The target is the Activator of Hsp90 ATPase homologue 1/2-like C-terminal domain-containing protein from Plasmodiidae.

Target sequence: MSFTIEEEYYVPPEVLFNAFTDAYTLTRLSRGSPAETDAKVGGKFSLFAGSVYGEFVEIEKPKKIFQKWRFRDWCEDDYSTVTLEFRAVKENHTLLKLTQESIPSKNKFDEGGVLERCRNGWTENLLHNIEVILGYPKKK

Starting antibody Fv, with the heavy chain (HC) and light chain (LC) each numbered sequentially: VH: QVQLVESGAEVKKPGSSVKVSCKASGGNFSKSIFSWVRQAPGRGLEWMGRFDPYNGIANYAQNFPGRVTITADKSTSTVYMELRSLTSDDTAVYYCARETLHLAMDVWGQGTMVTVSS VL: AIRMTQSPSTLSASVGDRVTITCRASQTIRNALAWYQQKPGKAPKLLIYDATKLQSGVPSRFSGSGSGTEFTLTISSLQPDDFATYYCQQSYSPTSYTFGQGTRLEIK

Folding the sequences together gives this model.
């Protein structure tokens, strides 16, 4: 299962990119839930005090992040992939394209709604909060 | 509009425990984060810990090693703070507070006076 | 833990004065600072968040400035209602918030 989200922010690509690789900024975006990040190829990350974790597979600063990504309550071998693409559409305007793929249909407790949990987590906990917490204006 | 109403004043003996309740009304309890802050008479504010009802995670100040537990009951929109092994140094007003998205405290309870004496 | 130090401990001023209260952090806290006002027998009231942002309903005579390790709260024209104790609070580490020791503002 997969989905794509596109959002445009009125900041340069490097400013937006850094919000996804800075542990302090990620902690703010999650309303104080601790984040840890080692933003290099093979580096590990953890969000929401370990409820989400994974590793960086590719990093092309400030254009692209490709990572393996999972909730802690997924089956042992279940990983999704997340691709973040940061494209300058003009000066101080960045289009973020977020694609998450290989999302399992159920978690390790046989519960469904996994895709919706991922999508709502991105929109409610991170992408919305980039505007309201960091003050980066969002188009629309 | 959010309101926080705390339980009534308590008088405790040294070595006992106290559990203060904080009932929230208005707003969305499960999406709110709560802190506990105390103030000894004539003294400054001291943060004790925070609790996030959404993910069930608490964080505690290092000044209270193993002595503080913060919990919540979503069905009653109530946050609890328990302080164990009381001494006279724990005599204080205990506040609950709601955090904003900017990790500041914009709504406060009225405070609960806890007096620890023999 | 991040130590927050306020100065002065006590400040006396007249109605109409410009007053400033300072808060210093033991390490950089970027802009993760809030200011509170507390009157005797009352709970604290949030004035400023993110170092410089005015909380809704707070009079515009209050302002905050600074970043990193040095922060100030300014009252541009002191009013009788501003008699209170003022606290800064860091939220840079959400697992260990700390408050400054307070500044008592006395109105002559």
């Amino acid at each position: 299962m997969s989905f794509t989200i596109e959002e445009e922010y009125y900041v340069p690509p490097e400013v937006l990119f850094n919000a996804f690789t800075d542990a302090y900024t990620l902690t703010r975006l999650s309303r104080g839930s601790p984040a840890e990040t080692d933003a290099k190829v093979g580096g590990k990350f953890s969000l929401f005090a370990g409820s989400v974790y994974g590793e960086f597979v590719e990093i092309e600063k400030p254009k692209k992040i490709f990572q393996k990504w999972r909730f802690r309550d997924w089956c042992e071998d279940d990983y999704s992939t997340v691709t973040l693409e940061f494209r300058a559409v003009k000066e101080n305007h960045t289009l973020l394209k977020l694609t998450q793929e290989s999302i399992p249909s159920k978690n390790k407790f046989d519960e469904g709604g996994v895709l919706e949990r991922c999508r709502n987590g991105w929109t409610e906990n991170l992408l919305h909060n980039i505007e309201v917490i960091l003050g980066y204006p969002k188009k629309k | 509009q959010v309101q926080l109403v705390e339980s009534g004043a308590e008088v405790k003996k040294p070595g006992s425990s106290v559990k203060v309740s904080c009932k929230a009304s208005g707003g969305n309890f499960s999406k709110s984060i709560f802190s506990w802050v105390r103030q000894a008479p004539g003294r400054g504010l001291e943060w004790m810990g925070r609790f996030d009802p959404y993910n069930g995670i608490a964080n505690y100040a290092q000044n209270f090693p193993g002595r503080v537990t913060i919990t919540a009951d979503k069905s009653t929109s109530t946050v609890y703070m328990e302080l164990r092994s009381l001494t006279s140094d724990d005599t204080a007003v205990y506040y609950c507070a709601r955090e904003t998205l900017h990790l500041a405290m914009d709504v406060w309870g009225q405070g609960t006076m806890v007096t620890v004496s023999s | 833990a991040i130590r927050m130090t306020q100065s002065p401990s006590t400040l006396s001023a007249s109605v109409g004065d410009r007053v400033t209260i300072t808060c210093r952090a033991s390490q950089t806290i970027r802009n993760a600072l809030a200011w509170y006002q507390q009157k005797p027998g009352k709970a604290p009231k949030l004035l400023i968040y993110d170092a410089t942002k005015l909380q809704s309903g707070v009079p515009s005579r209050f302002s905050g400035s600074g970043s990193g390790t040095e922060f100030t709260l300014t009252i541009s024209s002191l009013q009788p209602d501003d008699f209170a104790t003022y606290y800064c609070q860091q939220s840079y580490s959400p697992t260990s918030y700390t408050f400054g020791q307070g500044t008592r503002l006395e109105i002559k």

All structures and binding outcomes described here come from computation, not from experiment.

## Variant 1: LC P94F

The substitution LC P94F, in CDR-L3, is predicted to weaken binding relative to the starting design. LC Pro94 rests against target Thr27 and Gly32, and phenylalanine meets the same residues. The larger ring thus finds no new partner, and may fit poorly so close to the target's backbone. The starting design remains the running best.

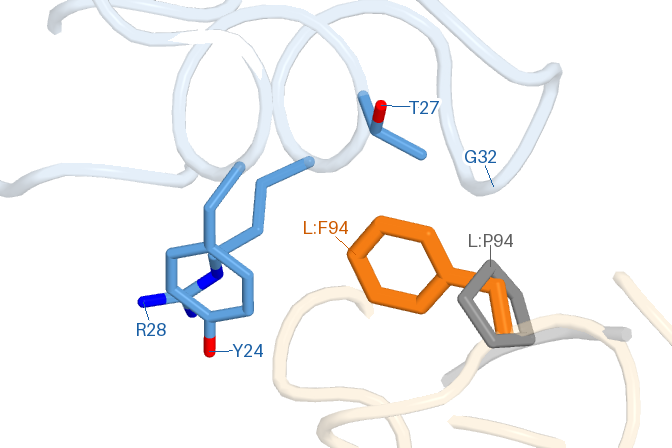
LC P94F is shown with target Tyr24, Thr27, Arg28 and Gly32, with the old side chain in gray, the new one in orange and target residues in blue. Here and below, any dashes link polar atoms that lie close in one sampled model; the text counts only contacts that most of the models share.

## Variant 2: LC S91Y

With LC S91Y, also in CDR-L3, predicted affinity is higher. LC Ser91 has no stable contact with the target, whereas tyrosine just reaches target Arg28. Elsewhere, the salt bridge between HC Asp52 and target Arg31 is lost. The larger side chain may fill space at the interface, although so light a contact does not fully explain the gain. This variant becomes the running best.

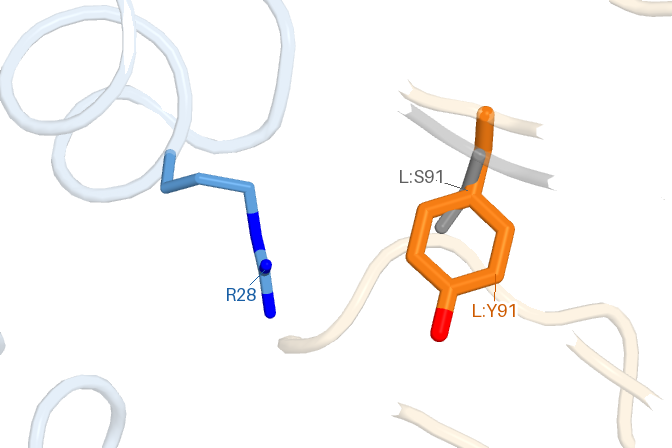
LC S91Y is shown with target Arg28.

## Variant 3: HC I33V, HC Y54L and LC P94A

Combining HC I33V in CDR-H1, HC Y54L in CDR-H2 and LC P94A lowers predicted affinity. HC Val33 lies against target Arg31 as isoleucine does, and HC Leu54 reaches that arginine from a position where tyrosine has no persistent contact. LC Ala94 keeps target Gly32 but loses Thr27. HC Ile57 also gains contact with target Phe48, and LC Thr95 with target Pro34.

All three side chains are smaller, so looser packing is possible, but the decline cannot be assigned to any one of them. None is carried forward.

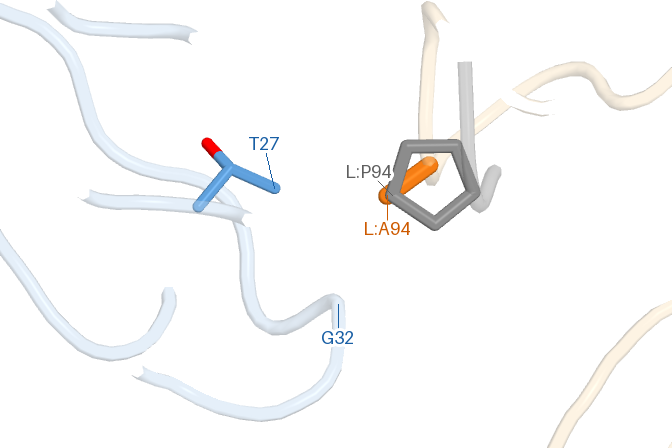
LC P94A is shown with target Thr27 and Gly32.

## Variant 4: HC H102F, LC R30Y and LC D50Y

Together, HC H102F in CDR-H3, LC R30Y in CDR-L1 and LC D50Y in CDR-L2 are predicted to weaken binding. In the running best, LC Arg30 forms a salt bridge with target Asp22 and lies against Tyr24, while LC Asp50 pairs with target Arg28. The tyrosines preserve neither bridge: LC Tyr30 has no lasting contact, and LC Tyr50 only grazes target Arg31. HC Phe102 meets target Arg31 in place of Ile133, and the antibody adopts another orientation.

The charge pairs may help to position the light chain, though their effect is not separated from that of HC H102F. The running best is unchanged.

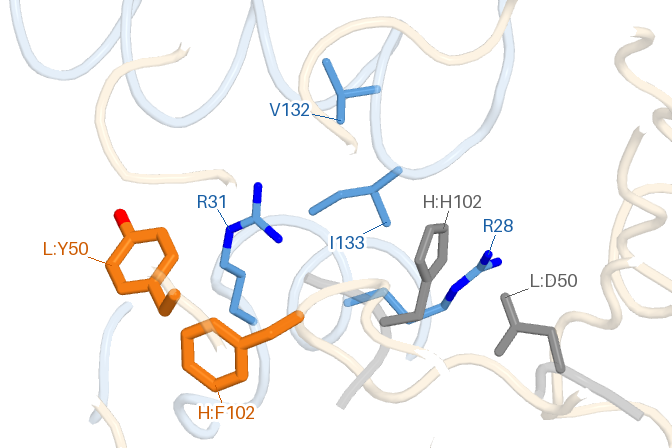
HC H102F and LC D50Y are shown with target Arg28, Arg31, Val132 and Ile133.

## Variant 5: HC A104T

HC A104T, in CDR-H3, is predicted to strengthen binding. Neither alanine nor threonine makes a stable contact with the target, so the contacts do not explain the result. An indirect effect on the shape of the loop is possible. The substitution joins LC S91Y in the running best.

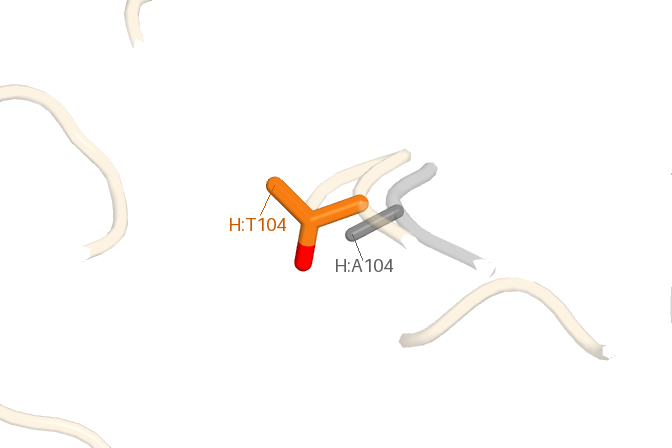
HC A104T is shown, with no target residue close enough to be drawn.

## Variant 6: HC K31R, HC I33V and LC S93D

Predicted affinity is about the same with HC K31R and HC I33V in CDR-H1 and LC S93D in CDR-L3. HC residue 31 keeps its backbone hydrogen bond to target Arg31, while the shorter HC Val33 now only skims that arginine. LC residue 93 engages the target as neither serine nor aspartate. Hydrogen bonds appear from HC Arg50 to the backbone of target Gly32 and from HC Asn55 to target Ser33. Small gains and losses may cancel, and the variant is not retained.

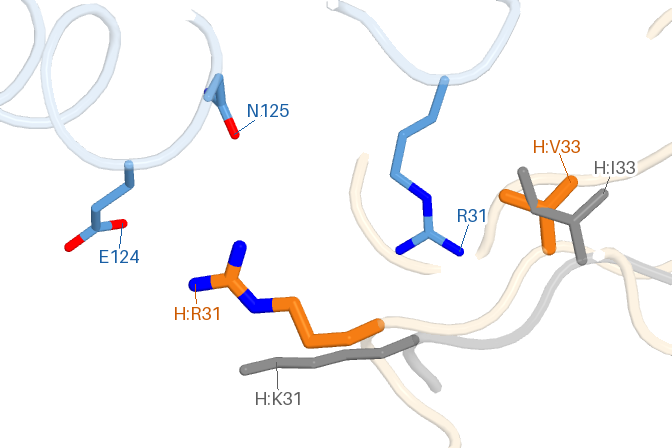
HC K31R and HC I33V are shown with target Arg31, Glu124 and Asn125.

## Variant 7: HC K31R

On its own, HC K31R leaves predicted affinity essentially unchanged. The hydrogen bond to target Arg31 comes from the binder's backbone, which probably explains why one long, basic side chain serves as well as the other. The running best keeps lysine.

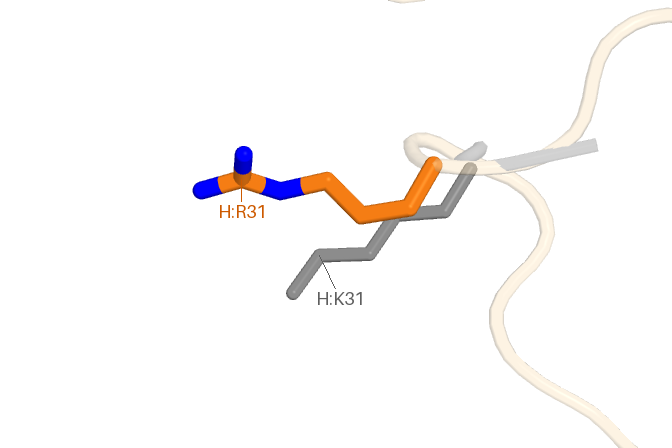
HC K31R is shown, with no target residue near enough to appear.

## Variant 8: LC R30L

Predicted affinity is far lower with LC R30L. Leucine loses both the salt bridge to target Asp22 and the contact with Tyr24, and the antibody sits differently on the target. As with tyrosine in variant 4, an uncharged residue fails to engage this patch. Here the substitution is isolated, which suggests that the charge and reach of arginine help to anchor the complex. LC Arg30 is retained.

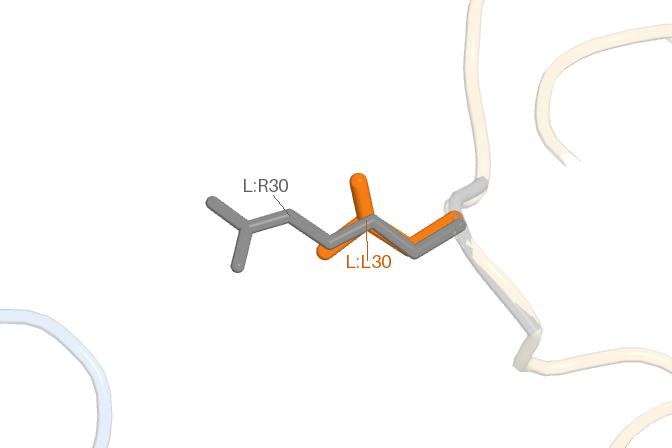
LC R30L is shown with the old binder laid onto the new pose and no target residue close enough to be drawn.

## Variant 9: HC L103M

HC L103M, in CDR-H3, has no clear effect on predicted binding. HC Leu103 lies against target Arg28, Arg31 and Gly32. Methionine keeps the arginines but loses Gly32, and the backbone of HC Thr100 gains a hydrogen bond to target Arg31. Either nonpolar side chain appears able to cover the aliphatic parts of the arginines. Leucine stays in the running best.

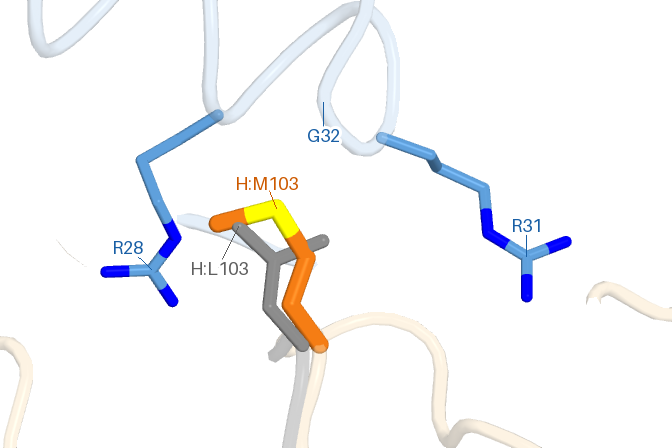
HC L103M is shown with target Arg28, Arg31 and Gly32.

## Variant 10: HC K31R, HC N59V and LC P94A

The combination of HC K31R, HC N59V in CDR-H2 and LC P94A is predicted to strengthen binding. HC Asn59 has no consistent contact, but valine settles against target Pro34. LC Ala94 also meets Pro34, giving up the contacts that proline makes with target Thr27 and Gly32. HC Arg31 keeps its backbone hydrogen bond. Nearby, HC Arg50 gains packing against target Gly32, HC Asn55 a hydrogen bond to target Ser33, and HC Ile57 contact with target Phe48.

Small nonpolar side chains plausibly suit the ring of target Pro34. However, HC N59V is not tested alone, HC K31R is neutral by itself, and LC P94A also occurs in the unfavorable variant 3, so the gain belongs to the set. All three enter the running best.

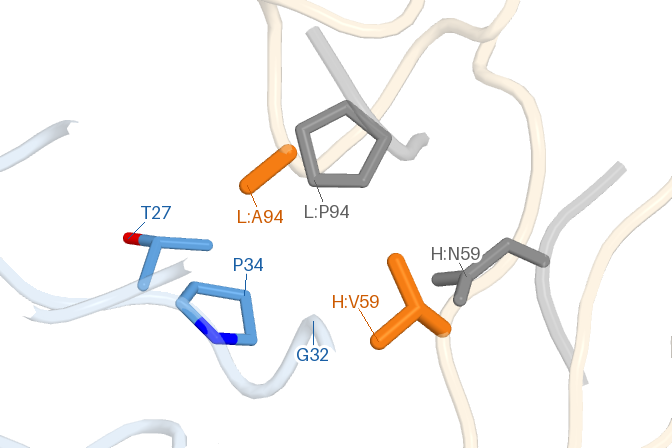
LC P94A and HC N59V are shown with target Thr27, Gly32 and Pro34.

## Variant 11: HC R31K, HC H102Y and LC Y91S

When HC H102Y accompanies the reversions HC R31K and LC Y91S, predicted affinity is lower. In the running best, HC His102 hydrogen-bonds to target Arg28 and contacts Ile133, whereas tyrosine only leans on Arg28. LC Ser91 keeps a marginal contact with target Tyr24 but no longer reaches Arg28, and HC Lys31 preserves the backbone hydrogen bond. HC Leu103 loses target Arg28 and Arg31.

The HC Asp52 salt bridge to target Arg31 returns, HC Leu101 gains target Ile133 and LC Thr95 gains target Pro34, without making up the difference. A poorer fit around target Arg28 would agree with variant 2, but no single substitution is isolated. The variant is discarded.

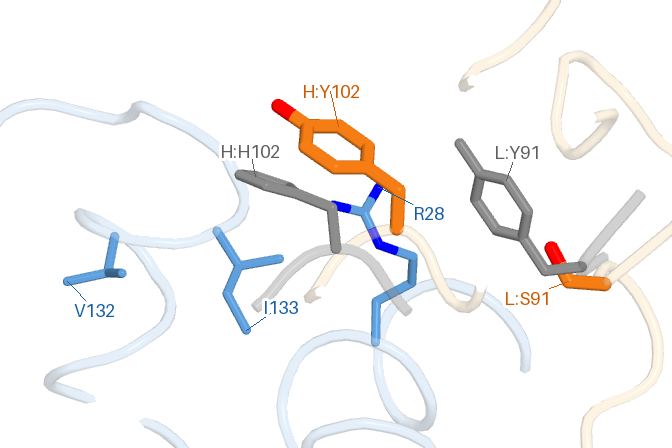
HC H102Y and LC Y91S are shown with target Arg28, Val132 and Ile133.

## Variant 12: HC Y54E

With HC Y54E, predicted affinity stays about level. HC Tyr54 hydrogen-bonds to target Glu124 in the running best, and glutamate makes no stable contact. That bond appears to contribute little, perhaps because water can replace it. Tyrosine is kept.

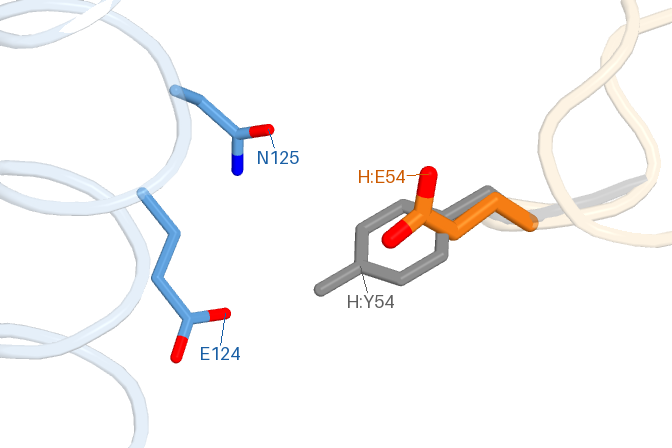
HC Y54E is shown with target Glu124 and Asn125.

## Variant 13: HC R50W

HC R50W, in CDR-H2, is predicted to weaken binding greatly. HC Arg50 hydrogen-bonds to the backbone of target Arg31 and Gly32 and lies against Gly32. Tryptophan contacts target Gly32 and Ser33 but forms neither bond. The antibody shifts, and HC Asn55 loses its hydrogen bond to target Ser33. A rigid ring probably cannot replace the several donors that arginine offers this loop. The running best stands.

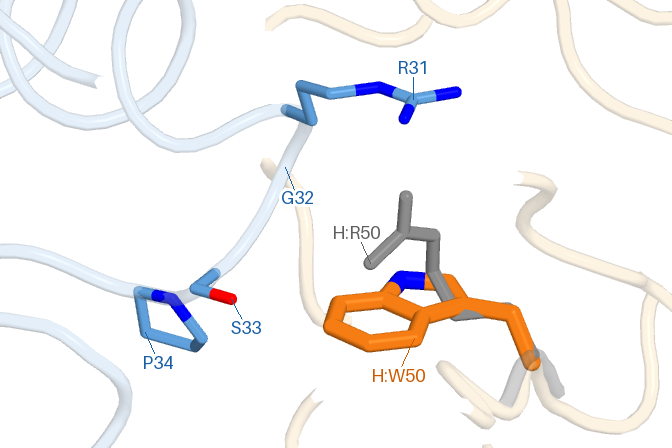
HC R50W is shown with target Arg31, Gly32, Ser33 and Pro34.

## Variant 14: HC H102R

For HC H102R, predicted affinity is much lower. Where histidine hydrogen-bonds to target Arg28, arginine places a positive charge beside it. A new hydrogen bond reaches the backbone of target Ile133, but HC Leu103 loses contact with Arg28. Repulsion is the likely cause, although the tyrosine in variant 11 also accompanies that lost contact, so size may matter too. HC His102 is retained.

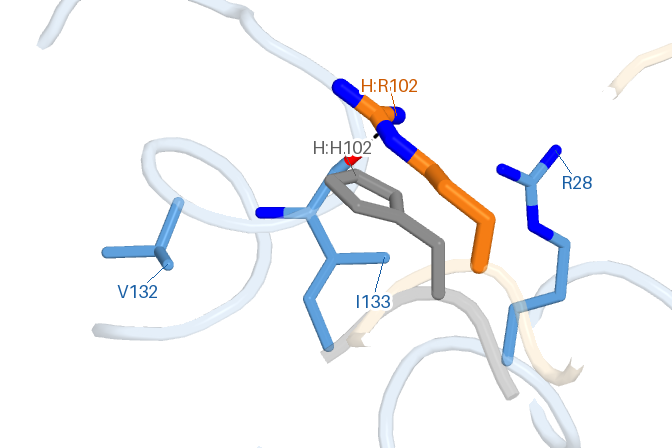
HC H102R is shown with target Arg28, Val132 and Ile133.

## Final design and interface preferences

The overall best is variant 10, which carries HC K31R, HC N59V, HC A104T, LC S91Y and LC P94A. Its predicted affinity is far higher than that of the starting design, and its interface is modelled with confidence.

Final sequence: VH: QVQLVESGAEVKKPGSSVKVSCKASGGNFSRSIFSWVRQAPGRGLEWMGRFDPYNGIAVYAQNFPGRVTITADKSTSTVYMELRSLTSDDTAVYYCARETLHLTMDVWGQGTMVTVSS VL: AIRMTQSPSTLSASVGDRVTITCRASQTIRNALAWYQQKPGKAPKLLIYDATKLQSGVPSRFSGSGSGTEFTLTISSLQPDDFATYYCQQYYSATSYTFGQGTRLEIK

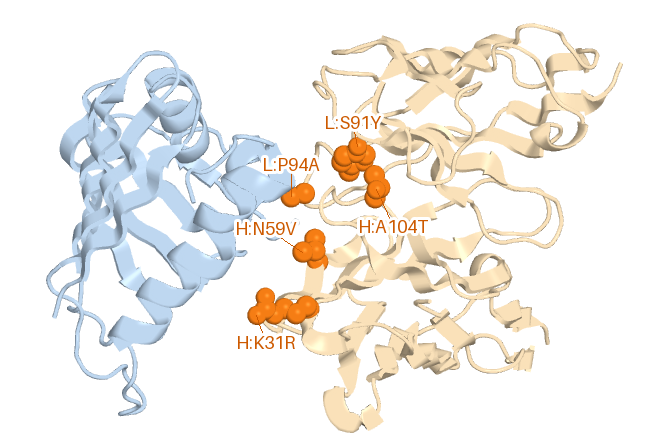
The final complex is shown with the target in pale blue, the binder in pale orange and the side chains that differ from the start as orange spheres.

The predictions favor a binder that complements the target from Asp22 to Pro34. The clearest requirements are arginine at LC 30, for target Asp22 and Tyr24, and arginine at HC 50, for the backbone of target Arg31 and Gly32. LC Asn31, Ala32 and Tyr92 further surround target Tyr24.

Around target Arg28, the models favor an acidic partner in LC Asp50, a compact hydrogen-bonding residue in HC His102, and tyrosine over serine at LC 91. HC Ile33, Leu101 and Leu103 provide nonpolar cover for target Arg31, with methionine tolerated at HC 103. HC Val59 and LC Ala94, favored as part of a combination, present small nonpolar groups to target Pro34. Threonine is preferred to alanine at HC 104 despite making no stable contact, while HC 31 accepts lysine or arginine and HC 54 tyrosine or glutamate.

The predictions argue against hydrophobic replacements for either anchoring arginine, a bulky ring at LC 94, and a positive charge at HC 102 beside target Arg28.